# Side-chain changes in a minibinder against a bacterial hexapeptide repeat transferase

The target is a bacterial transferase hexapeptide repeat protein, or possibly one domain of it. The site considered here combines a helix with neighbouring strands and loops, and the 64-residue minibinder meets it with two helices and their connecting loop.

Target sequence: MEKTYYQAPTAAVLGDVELGDGVSVWFSSVVRGDENRIKIGNQTNIQENCTVHVEEGHPVLVGERVTVGHNTILHGCTIGDETMIGMGSIIMNGAEIGTHCFIGAGSLVTEGTVIPDGSLAFGRPAKVVRPVTEVEIRHIRESSRYYVETAQNHLIEKKS

Starting binder: MSEETREALKALKRKTFHASVAGFDSFYLTVDPDDIEEGQPEMLAAQEPLIELIEDINELLAEN

The two are predicted to dock like this:
């Protein structure tokens, strides 16, 4: 079955990269799996001007229905399902962010940091401050839904 | 429903979603993690009606 993902015309995706169904990679983003592999799960969006890069020993593994906000750097990290990475964040080598996490905009998750499932974390450096709330989880799910729908509109317009 | 109504609902959902995003972003960009109790209950309370409206619009769009 052919995968149904969207890659904006100005996005670059190269190397060992696996993009799941319903994934979108937006304008001016670079996903470069040259020194290790990158896997991005279904219905995850990589918003505008993001950098996703790897190193030897540090692949990037992103779960399903994740939102990676504008101008974010993912470098050799792991991110669980249904997690929000707020815009302008930097996630460094070896960082492990769990499922159902909310990383506030502008955060720095330093090398090797482990953020447990269900955590709200933010700041420079990011600190886990409380469990995520139900409203935050609903927002994360809606963000994924919104971007899947928006990307589909771009795919339909090209074929019509 | 008419195509005009469907497009209006989509536009309203887009505006509402952007308002929700702005609320989270402005809060986390300006509040120190050590001071999170200042203003957070109000921010989260404001998010609830936004997400409810988005969910209601999703239901309307799915019915037709």
């Amino acid at each position: 079955m052919e995968k149904t993902y969207y890659q904006a015309p100005t996005a670059a995706v190269l190397g060992d990269v696996e993009l799941g169904d319903g994934v979108s990679v937006w304008f001016s983003s670079v996903v470069r799996g040259d020194e290790n592999r990158i896997k991005i799960g279904n219905q995850t969006n990589i918003q505008e001007n993001c950098t996703v890069h790897v190193e030897e020993g540090h692949p990037v593994l992103v779960g399903e229905r994740v939102t990676v906000g504008h101008n974010t750097i993912l470098h050799g990290c792991t991110i669980g399902d249904e997690t929000m990475i707020g815009m302008g964040s930097i996630i460094m080598n070896g960082a492990e962010i769990g499922t159902h996490c909310f990383i506030g905009a502008g955060s720095l998750v330093t090398e090797g940091t482990v953020i447990p499932d269900g955590s709200l974390a933010f700041g420079r450096p990011a600190k886990v401050v409380r469990p995520v709330t139900e409203v935050e989880i609903r927002h994360i799910r809606e963000s994924s839904r919104y971007y899947v729908e928006t990307a589909q509109n771009h795919l339909i317009e090209k074929k019509s | 429903m008419s195509e005009e109504t469907r497009e209006a609902l989509k536009a309203l959902k887009r505006k509402t979603f952007h308002a929700s995003v702005a609320g989270f972003d402005s809060f986390y960009l300006t509040v120190d993690p050590d001071d999170i109790e200042e203003g957070q209950p109000e921010m989260l309370a404001a998010q609830e009606p936004l997400i409810e409206l988005i969910e209601d619009i999703n239901e309307l769009l799915a019915e037709n």

All structures and binding effects described here are computed, and none is an experimental finding. Each variant is made from, and compared with, the best design so far, called the template. Residues numbered up to 64 are the binder's, and all higher numbers denote the target's.

## 1. Lys13 to Met and Leu29 to Asn

In the binder's first helix, Lys13, which forms a salt bridge with target Glu149 near Arg145, becomes Met. Leu29, which rests on Ala105, becomes Asn. The variant's affinity is estimated to be far below the template's, and no reliable pose emerges. Losing either the charge pair or the nonpolar contact could be responsible.

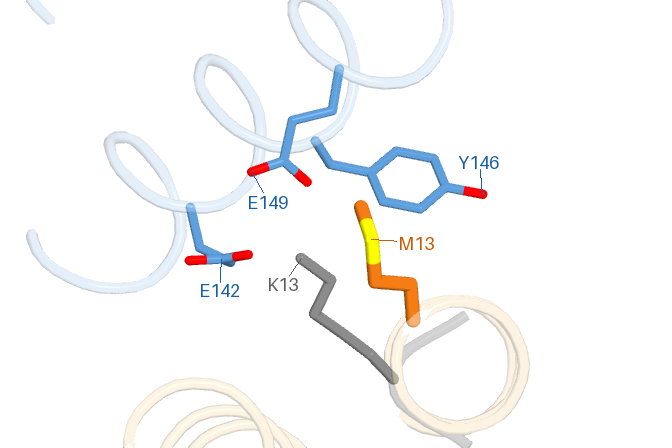
Lys13 to Met, overlaid on the earlier pose near Tyr146 and Glu149, with the old side chain gray, the new one orange and target residues blue. These views use one predicted model apiece and draw its polar contacts as dashes; the discussion ignores those that don't recur across predictions.

## 2. Ser20 to Lys and Tyr28 to Phe

Ser20, hydrogen-bonded to target His139, becomes Lys. Tyr28, which lies against Phe102, Gly104, Leu120 and Phe122 and hydrogen-bonds to Arg130 and Glu136, becomes Phe. For predicted binding, the pair is inconsequential, and the template stays. Lys20 leans on His139, while Phe28 keeps the ring's packing without the hydrogen bonds. Both mutations may be neutral, or their effects may cancel.

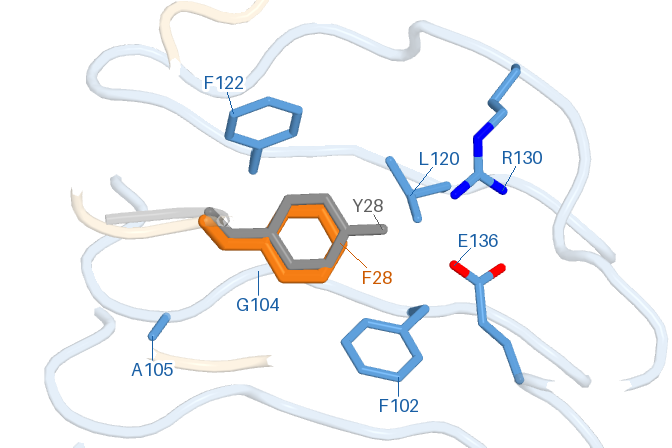
Tyr28 to Phe among Phe102, Leu120, Phe122 and Glu136.

## 3. Gln40 to Arg

Gln40, in the second helix, touches and hydrogen-bonds to target Arg130. With Arg in its place, the predicted strength of binding shrinks sharply. Arg40 still touches Arg130, but repulsion between the two positive charges probably replaces the favourable hydrogen bond.

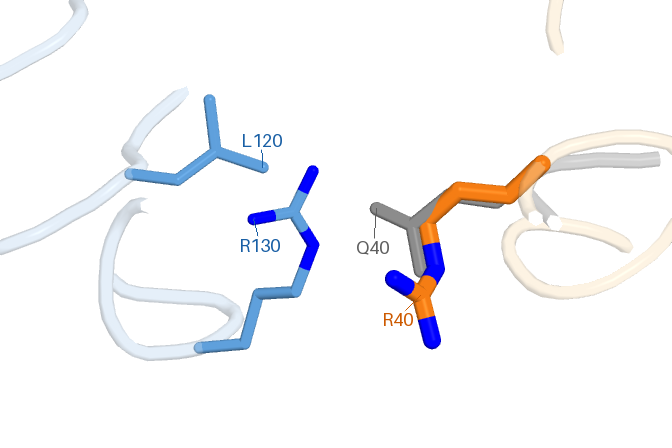
Gln40 to Arg beside Leu120 and Arg130.

## 4. Gln40 to Asp and Glu52 to Asn

The same Gln40 becomes Asp, and Glu52, which only grazes target Arg138, becomes Asn. With these mutations, the complex is expected to form more readily, and the variant becomes the template. Asp40 makes a salt bridge with Arg130, Asn52 hydrogen-bonds to Arg138, and Glu48 now touches Val135. Charge complementarity at position 40 would fit the previous variant too, although neither mutation is isolated here.

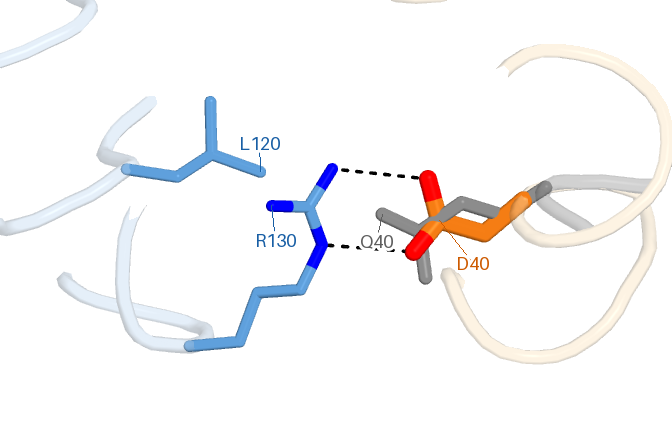
Gln40 to Asp beside Leu120 and Arg130.

## 5. Arg14 to Trp

Arg14, in the first helix, lies against target Tyr146 and is replaced by Trp. The variant's affinity is estimated to be much lower than the template's, with no dependable pose. The bulky indole may not fit here, but there are no trustworthy contacts to confirm this.

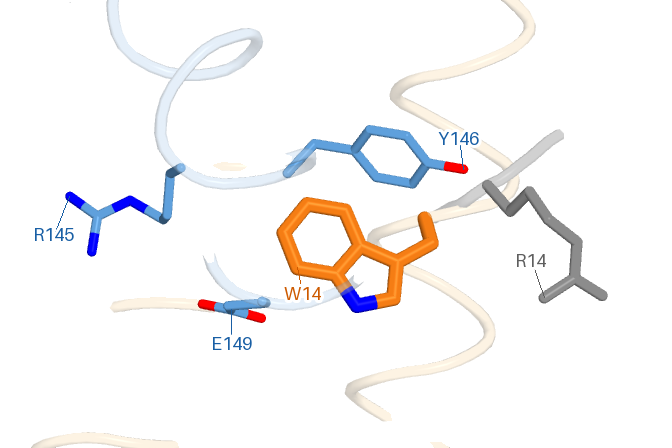
Arg14 to Trp near Arg145, Tyr146 and Glu149.

## 6. Lys13 to Gly

Lys13, the partner of target Glu149, becomes Gly. For modelled binding, this is very harmful, and the binder cannot be placed with confidence. Both Gly and the earlier Met remove the salt bridge, suggesting that the charge matters. Glycine may also destabilise the helix.

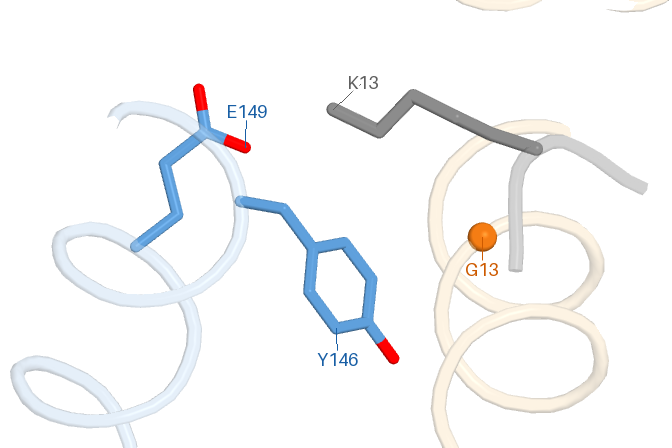
Lys13 to Gly, overlaid on the earlier pose near Tyr146 and Glu149.

## 7. Asp25 to Lys

Asp25, in the first helix, sits against Met87 and Ala105 in the target's loops. With Lys there, the computed strength of binding falls steeply. Lys25 retains only Met87, while Tyr28 loses Gly104 and Asp34 loses its salt bridge with Lys127. The longer, oppositely charged side chain may shift this end of the binder.

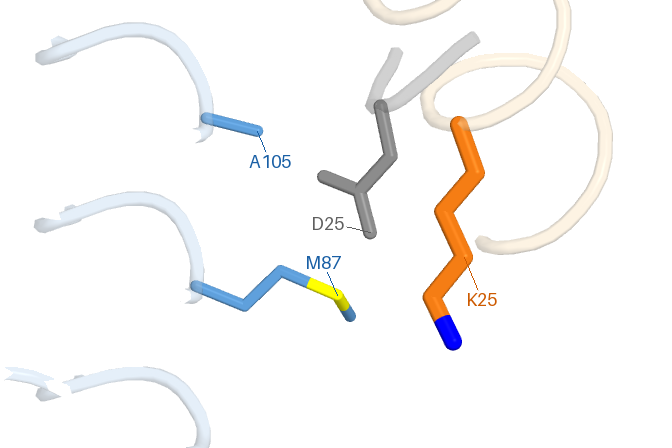
Asp25 to Lys beside Met87 and Ala105.

## 8. Arg14 to Tyr and Phe17 to Ser

Arg14, against target Tyr146, becomes Tyr. Phe17, which covers His139, Glu142, Ser143 and Tyr146 on the target's helix, becomes Ser. The complex is predicted to form far less readily. Tyr14 still meets Tyr146, but Ser17 scarcely reaches it. Removing the broad aromatic contact is the likelier cause, though Tyr14 may contribute.

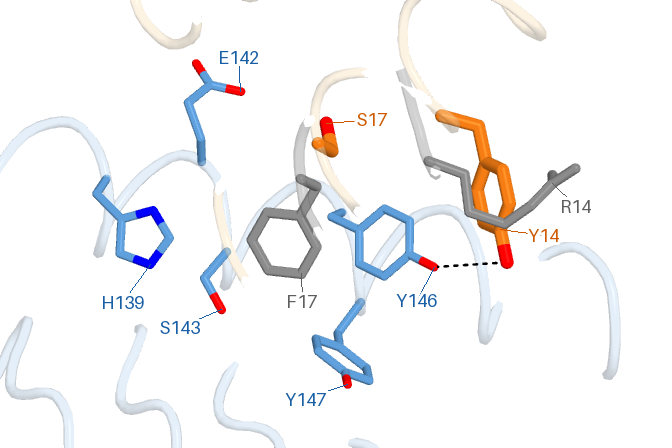
Phe17 to Ser and Arg14 to Tyr near His139, Glu142, Ser143 and Tyr146.

## 9. Ser20 to Lys

Ser20, hydrogen-bonded to target His139, now becomes Lys on its own. The variant's affinity is estimated to be lower than the template's. Yet Lys20 keeps the hydrogen bond, packs against His139 and gains a salt bridge with Glu142. Ile51 exchanges Glu142 for His139, which hints at crowding, but the contacts do not clearly explain the result.

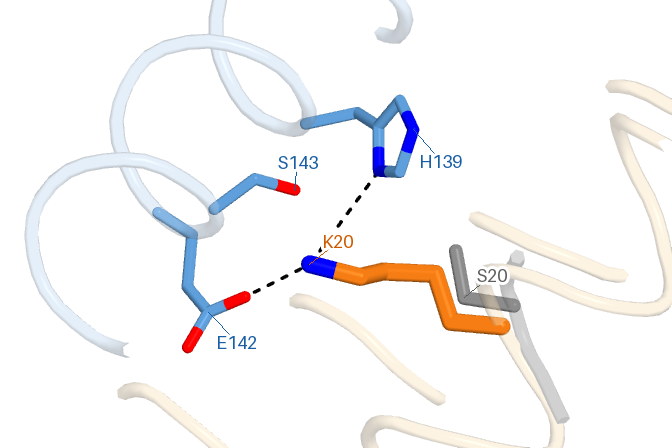
Ser20 to Lys near His139, Glu142 and Ser143.

## 10. Glu48 to Asn and Ile51 to Val

In the second helix, Glu48, touching target Val135, becomes Asn, and Ile51, resting on Arg138 and Glu142, becomes Val. For predicted binding, the pair is strongly harmful, and no credible pose is found. Both side chains shorten, perhaps loosening the fit between binder and target helices.

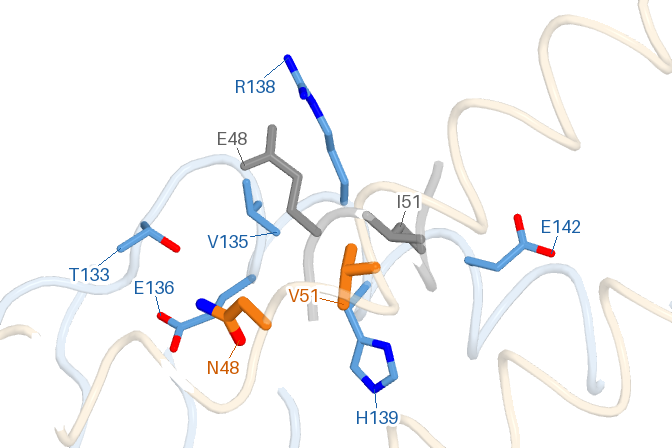
Ile51 to Val and Glu48 to Asn near Val135, Arg138 and Glu142.

## 11. Ser20 to Ala and Pro41 to Glu

Ser20, the partner of target His139, becomes Ala. Pro41, in the second helix and without steady target contact, becomes Glu. The predicted strength of binding grows, and this variant becomes the template. Ala20 only brushes His139, and Glu41 makes no lasting contact, so the interface offers no explanation. Both new residues favour helices and may steady the binder, but their contributions cannot be separated.

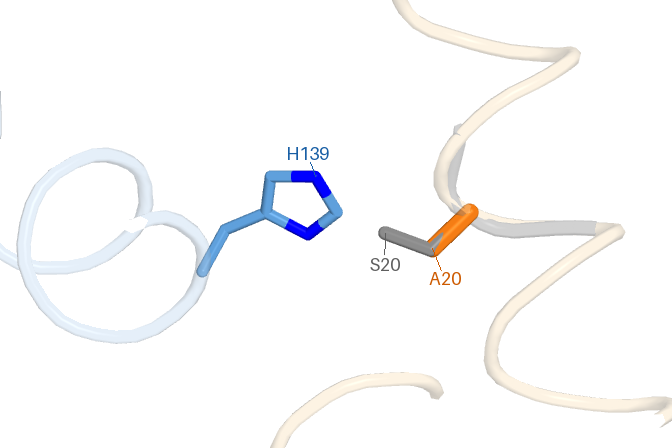
Ser20 to Ala beside His139.

## 12. Pro33 to Lys

Pro33, in the binder's loop, rests on target Phe122. If it becomes Lys, the complex is expected to form less readily. Lys33 touches Phe122, Lys127 and Val129, but neighbouring Asp34 loses its salt bridge with Lys127. Proline may hold the loop in a shape that supports that pairing.

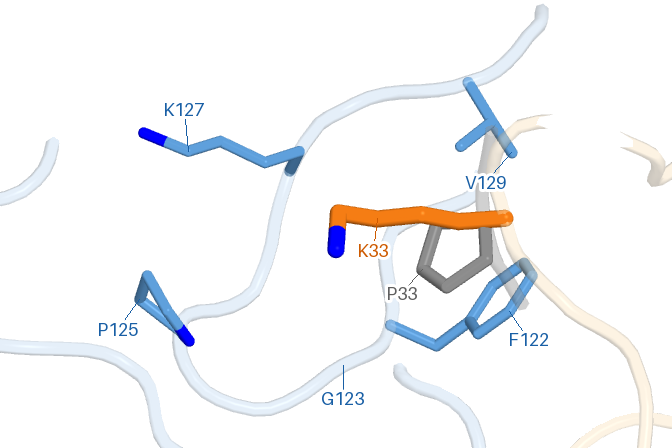
Pro33 to Lys near Phe122, Lys127 and Val129.

## 13. Arg14 to Ile and Pro33 to Val

Arg14, against target Tyr146, becomes Ile, and Pro33, against Phe122, becomes Val. The variant's affinity is estimated to be far lower than the template's. Both new residues keep these partners, but the Asp34–Lys127 salt bridge disappears again. An altered loop is plausible, although Ile14 may share responsibility.

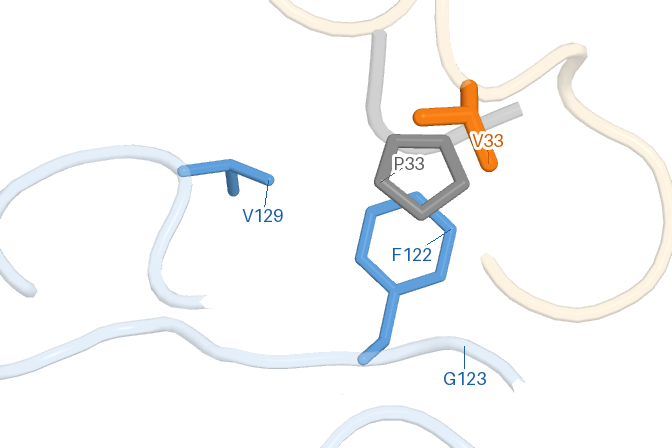
Pro33 to Val near Phe122, Gly123 and Val129.

## 14. Arg14 to His

Arg14, lying along target Tyr146, becomes His. For computed binding, the mutation is inconsequential, and the template keeps Arg. His14 hydrogen-bonds to Tyr146, which may compensate for the lost packing. Its ring is also smaller and more polar than that of Trp.

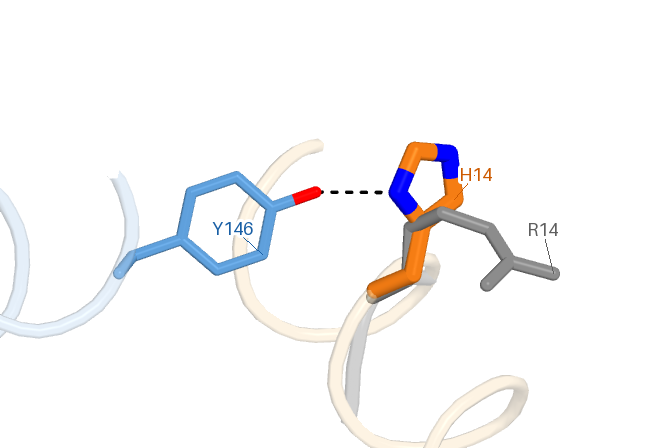
Arg14 to His beside Tyr146.

## 15. Ile54 to Leu

Ile54, in the second helix, touches target Glu142. With Leu there, the predicted strength of binding persists, and the template is unchanged. Leu54 makes the same contact, although Phe17 loses His139. The two similarly sized hydrophobic side chains appear interchangeable here.

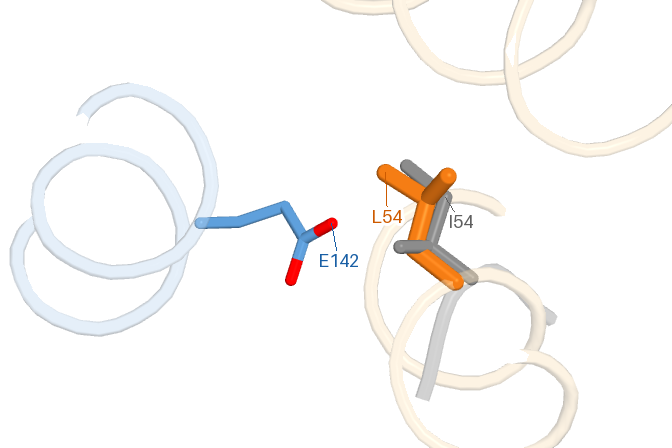
Ile54 to Leu beside Glu142.

## 16. Tyr28 to Phe

Tyr28, which lies against target Phe102, Gly104, Leu120 and Phe122 and in this template hydrogen-bonds to Glu136, becomes Phe. The complex is predicted to form more readily, and the variant becomes the template. Phe28 keeps the packing without the hydrogen bond, while Asp40 now packs against Arg130 and Leu44 against Thr133. This largely nonpolar patch may suit a ring without a hydroxyl. In variant 2, Lys20 may have masked the benefit.

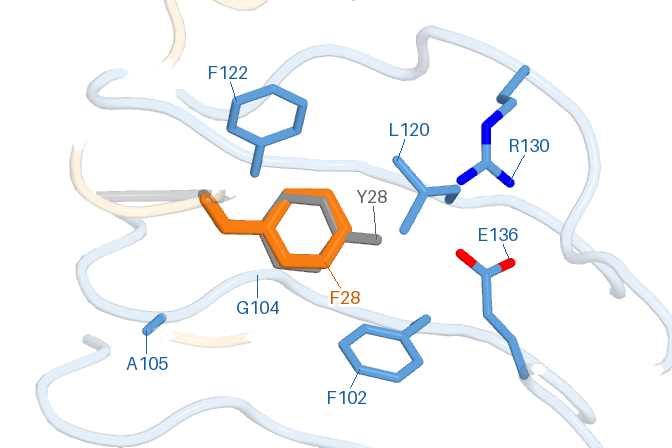
Tyr28 to Phe among Phe102, Leu120, Phe122 and Glu136.

## 17. His18 to Leu and Phe28 to Val

His18, which skims target Tyr146 from the first helix, becomes Leu. Phe28, on the patch around Phe102 and Phe122, becomes Val. The variant's affinity is estimated to be far below the template's, and its pose is unreliable. Val is probably too small to span the patch, though an effect of Leu18 cannot be excluded.

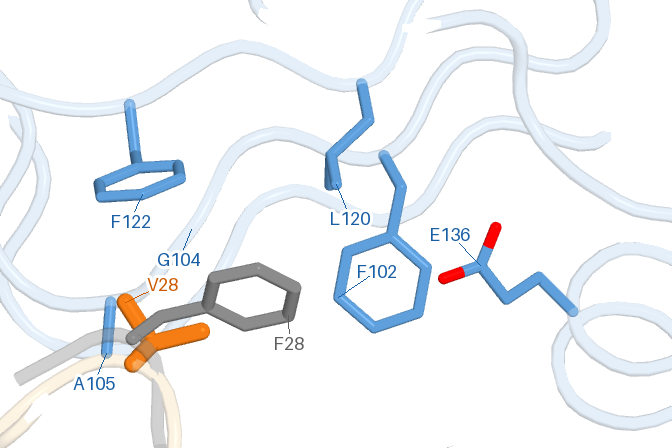
Phe28 to Val among Phe102, Gly104, Leu120 and Phe122.

## 18. Phe24 to His and Pro33 to Glu

Phe24, set against target Phe102, Glu136 and His139 in the first helix, becomes His. Pro33, here touching Phe122 and Lys127, becomes Glu. For predicted binding, the pair is very harmful. His24 gains a hydrogen bond to Glu136 but loses His139, and Glu33 hardly reaches Phe122. Phe17 and Phe28 also lose contacts, suggesting wider disruption that either mutation could cause.

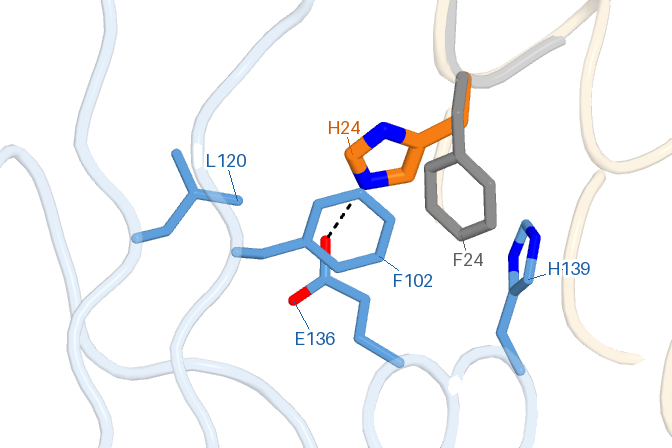
Phe24 to His near Phe102, Glu136 and His139.

## The resulting design

The best design is variant 16, which carries Ser20 to Ala, Tyr28 to Phe, Gln40 to Asp, Pro41 to Glu and Glu52 to Asn. It is predicted to bind far better than the starting binder, and its interface is modelled with confidence.

Final binder: MSEETREALKALKRKTFHAAVAGFDSFFLTVDPDDIEEGDEEMLAAQEPLINLIEDINELLAEN

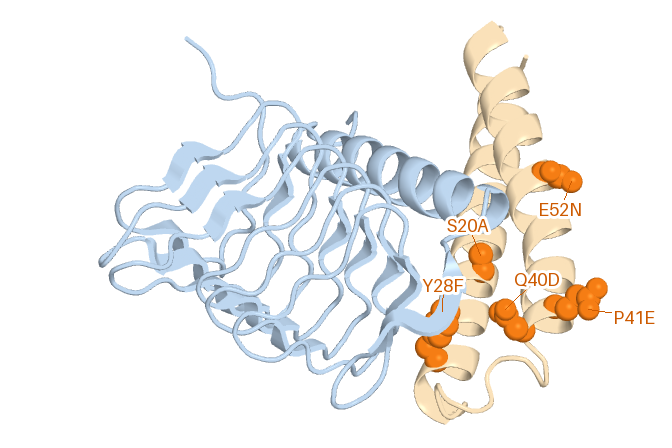
The final complex, with the target pale blue, the binder pale orange and side chains that differ from the start as orange spheres.

## What the target favours

The predictions favour an aromatic core on the binder's first helix: Phe17 against the target's helix, Phe24 between Phe102 and His139, and Phe rather than Tyr at position 28. Around it they favour complementary charges, with Lys13 facing Glu149, Asp34 facing Lys127 and Asp40 facing Arg130. On the second helix, Ile51, Asn52 and Glu55 meet Arg138, and position 54 accepts Ile or Leu. Position 14 accepts Arg or His, position 20 appears to suit a small residue, and Asp25 and Pro33 are best retained.

The predictions disfavour Arg at position 40, Lys at 20, 25 or 33, Trp at 14 and Gly at 13. Shrinking or polarising the core rings, or shortening residues 48 and 51, also appears costly, although that evidence comes only from paired mutations.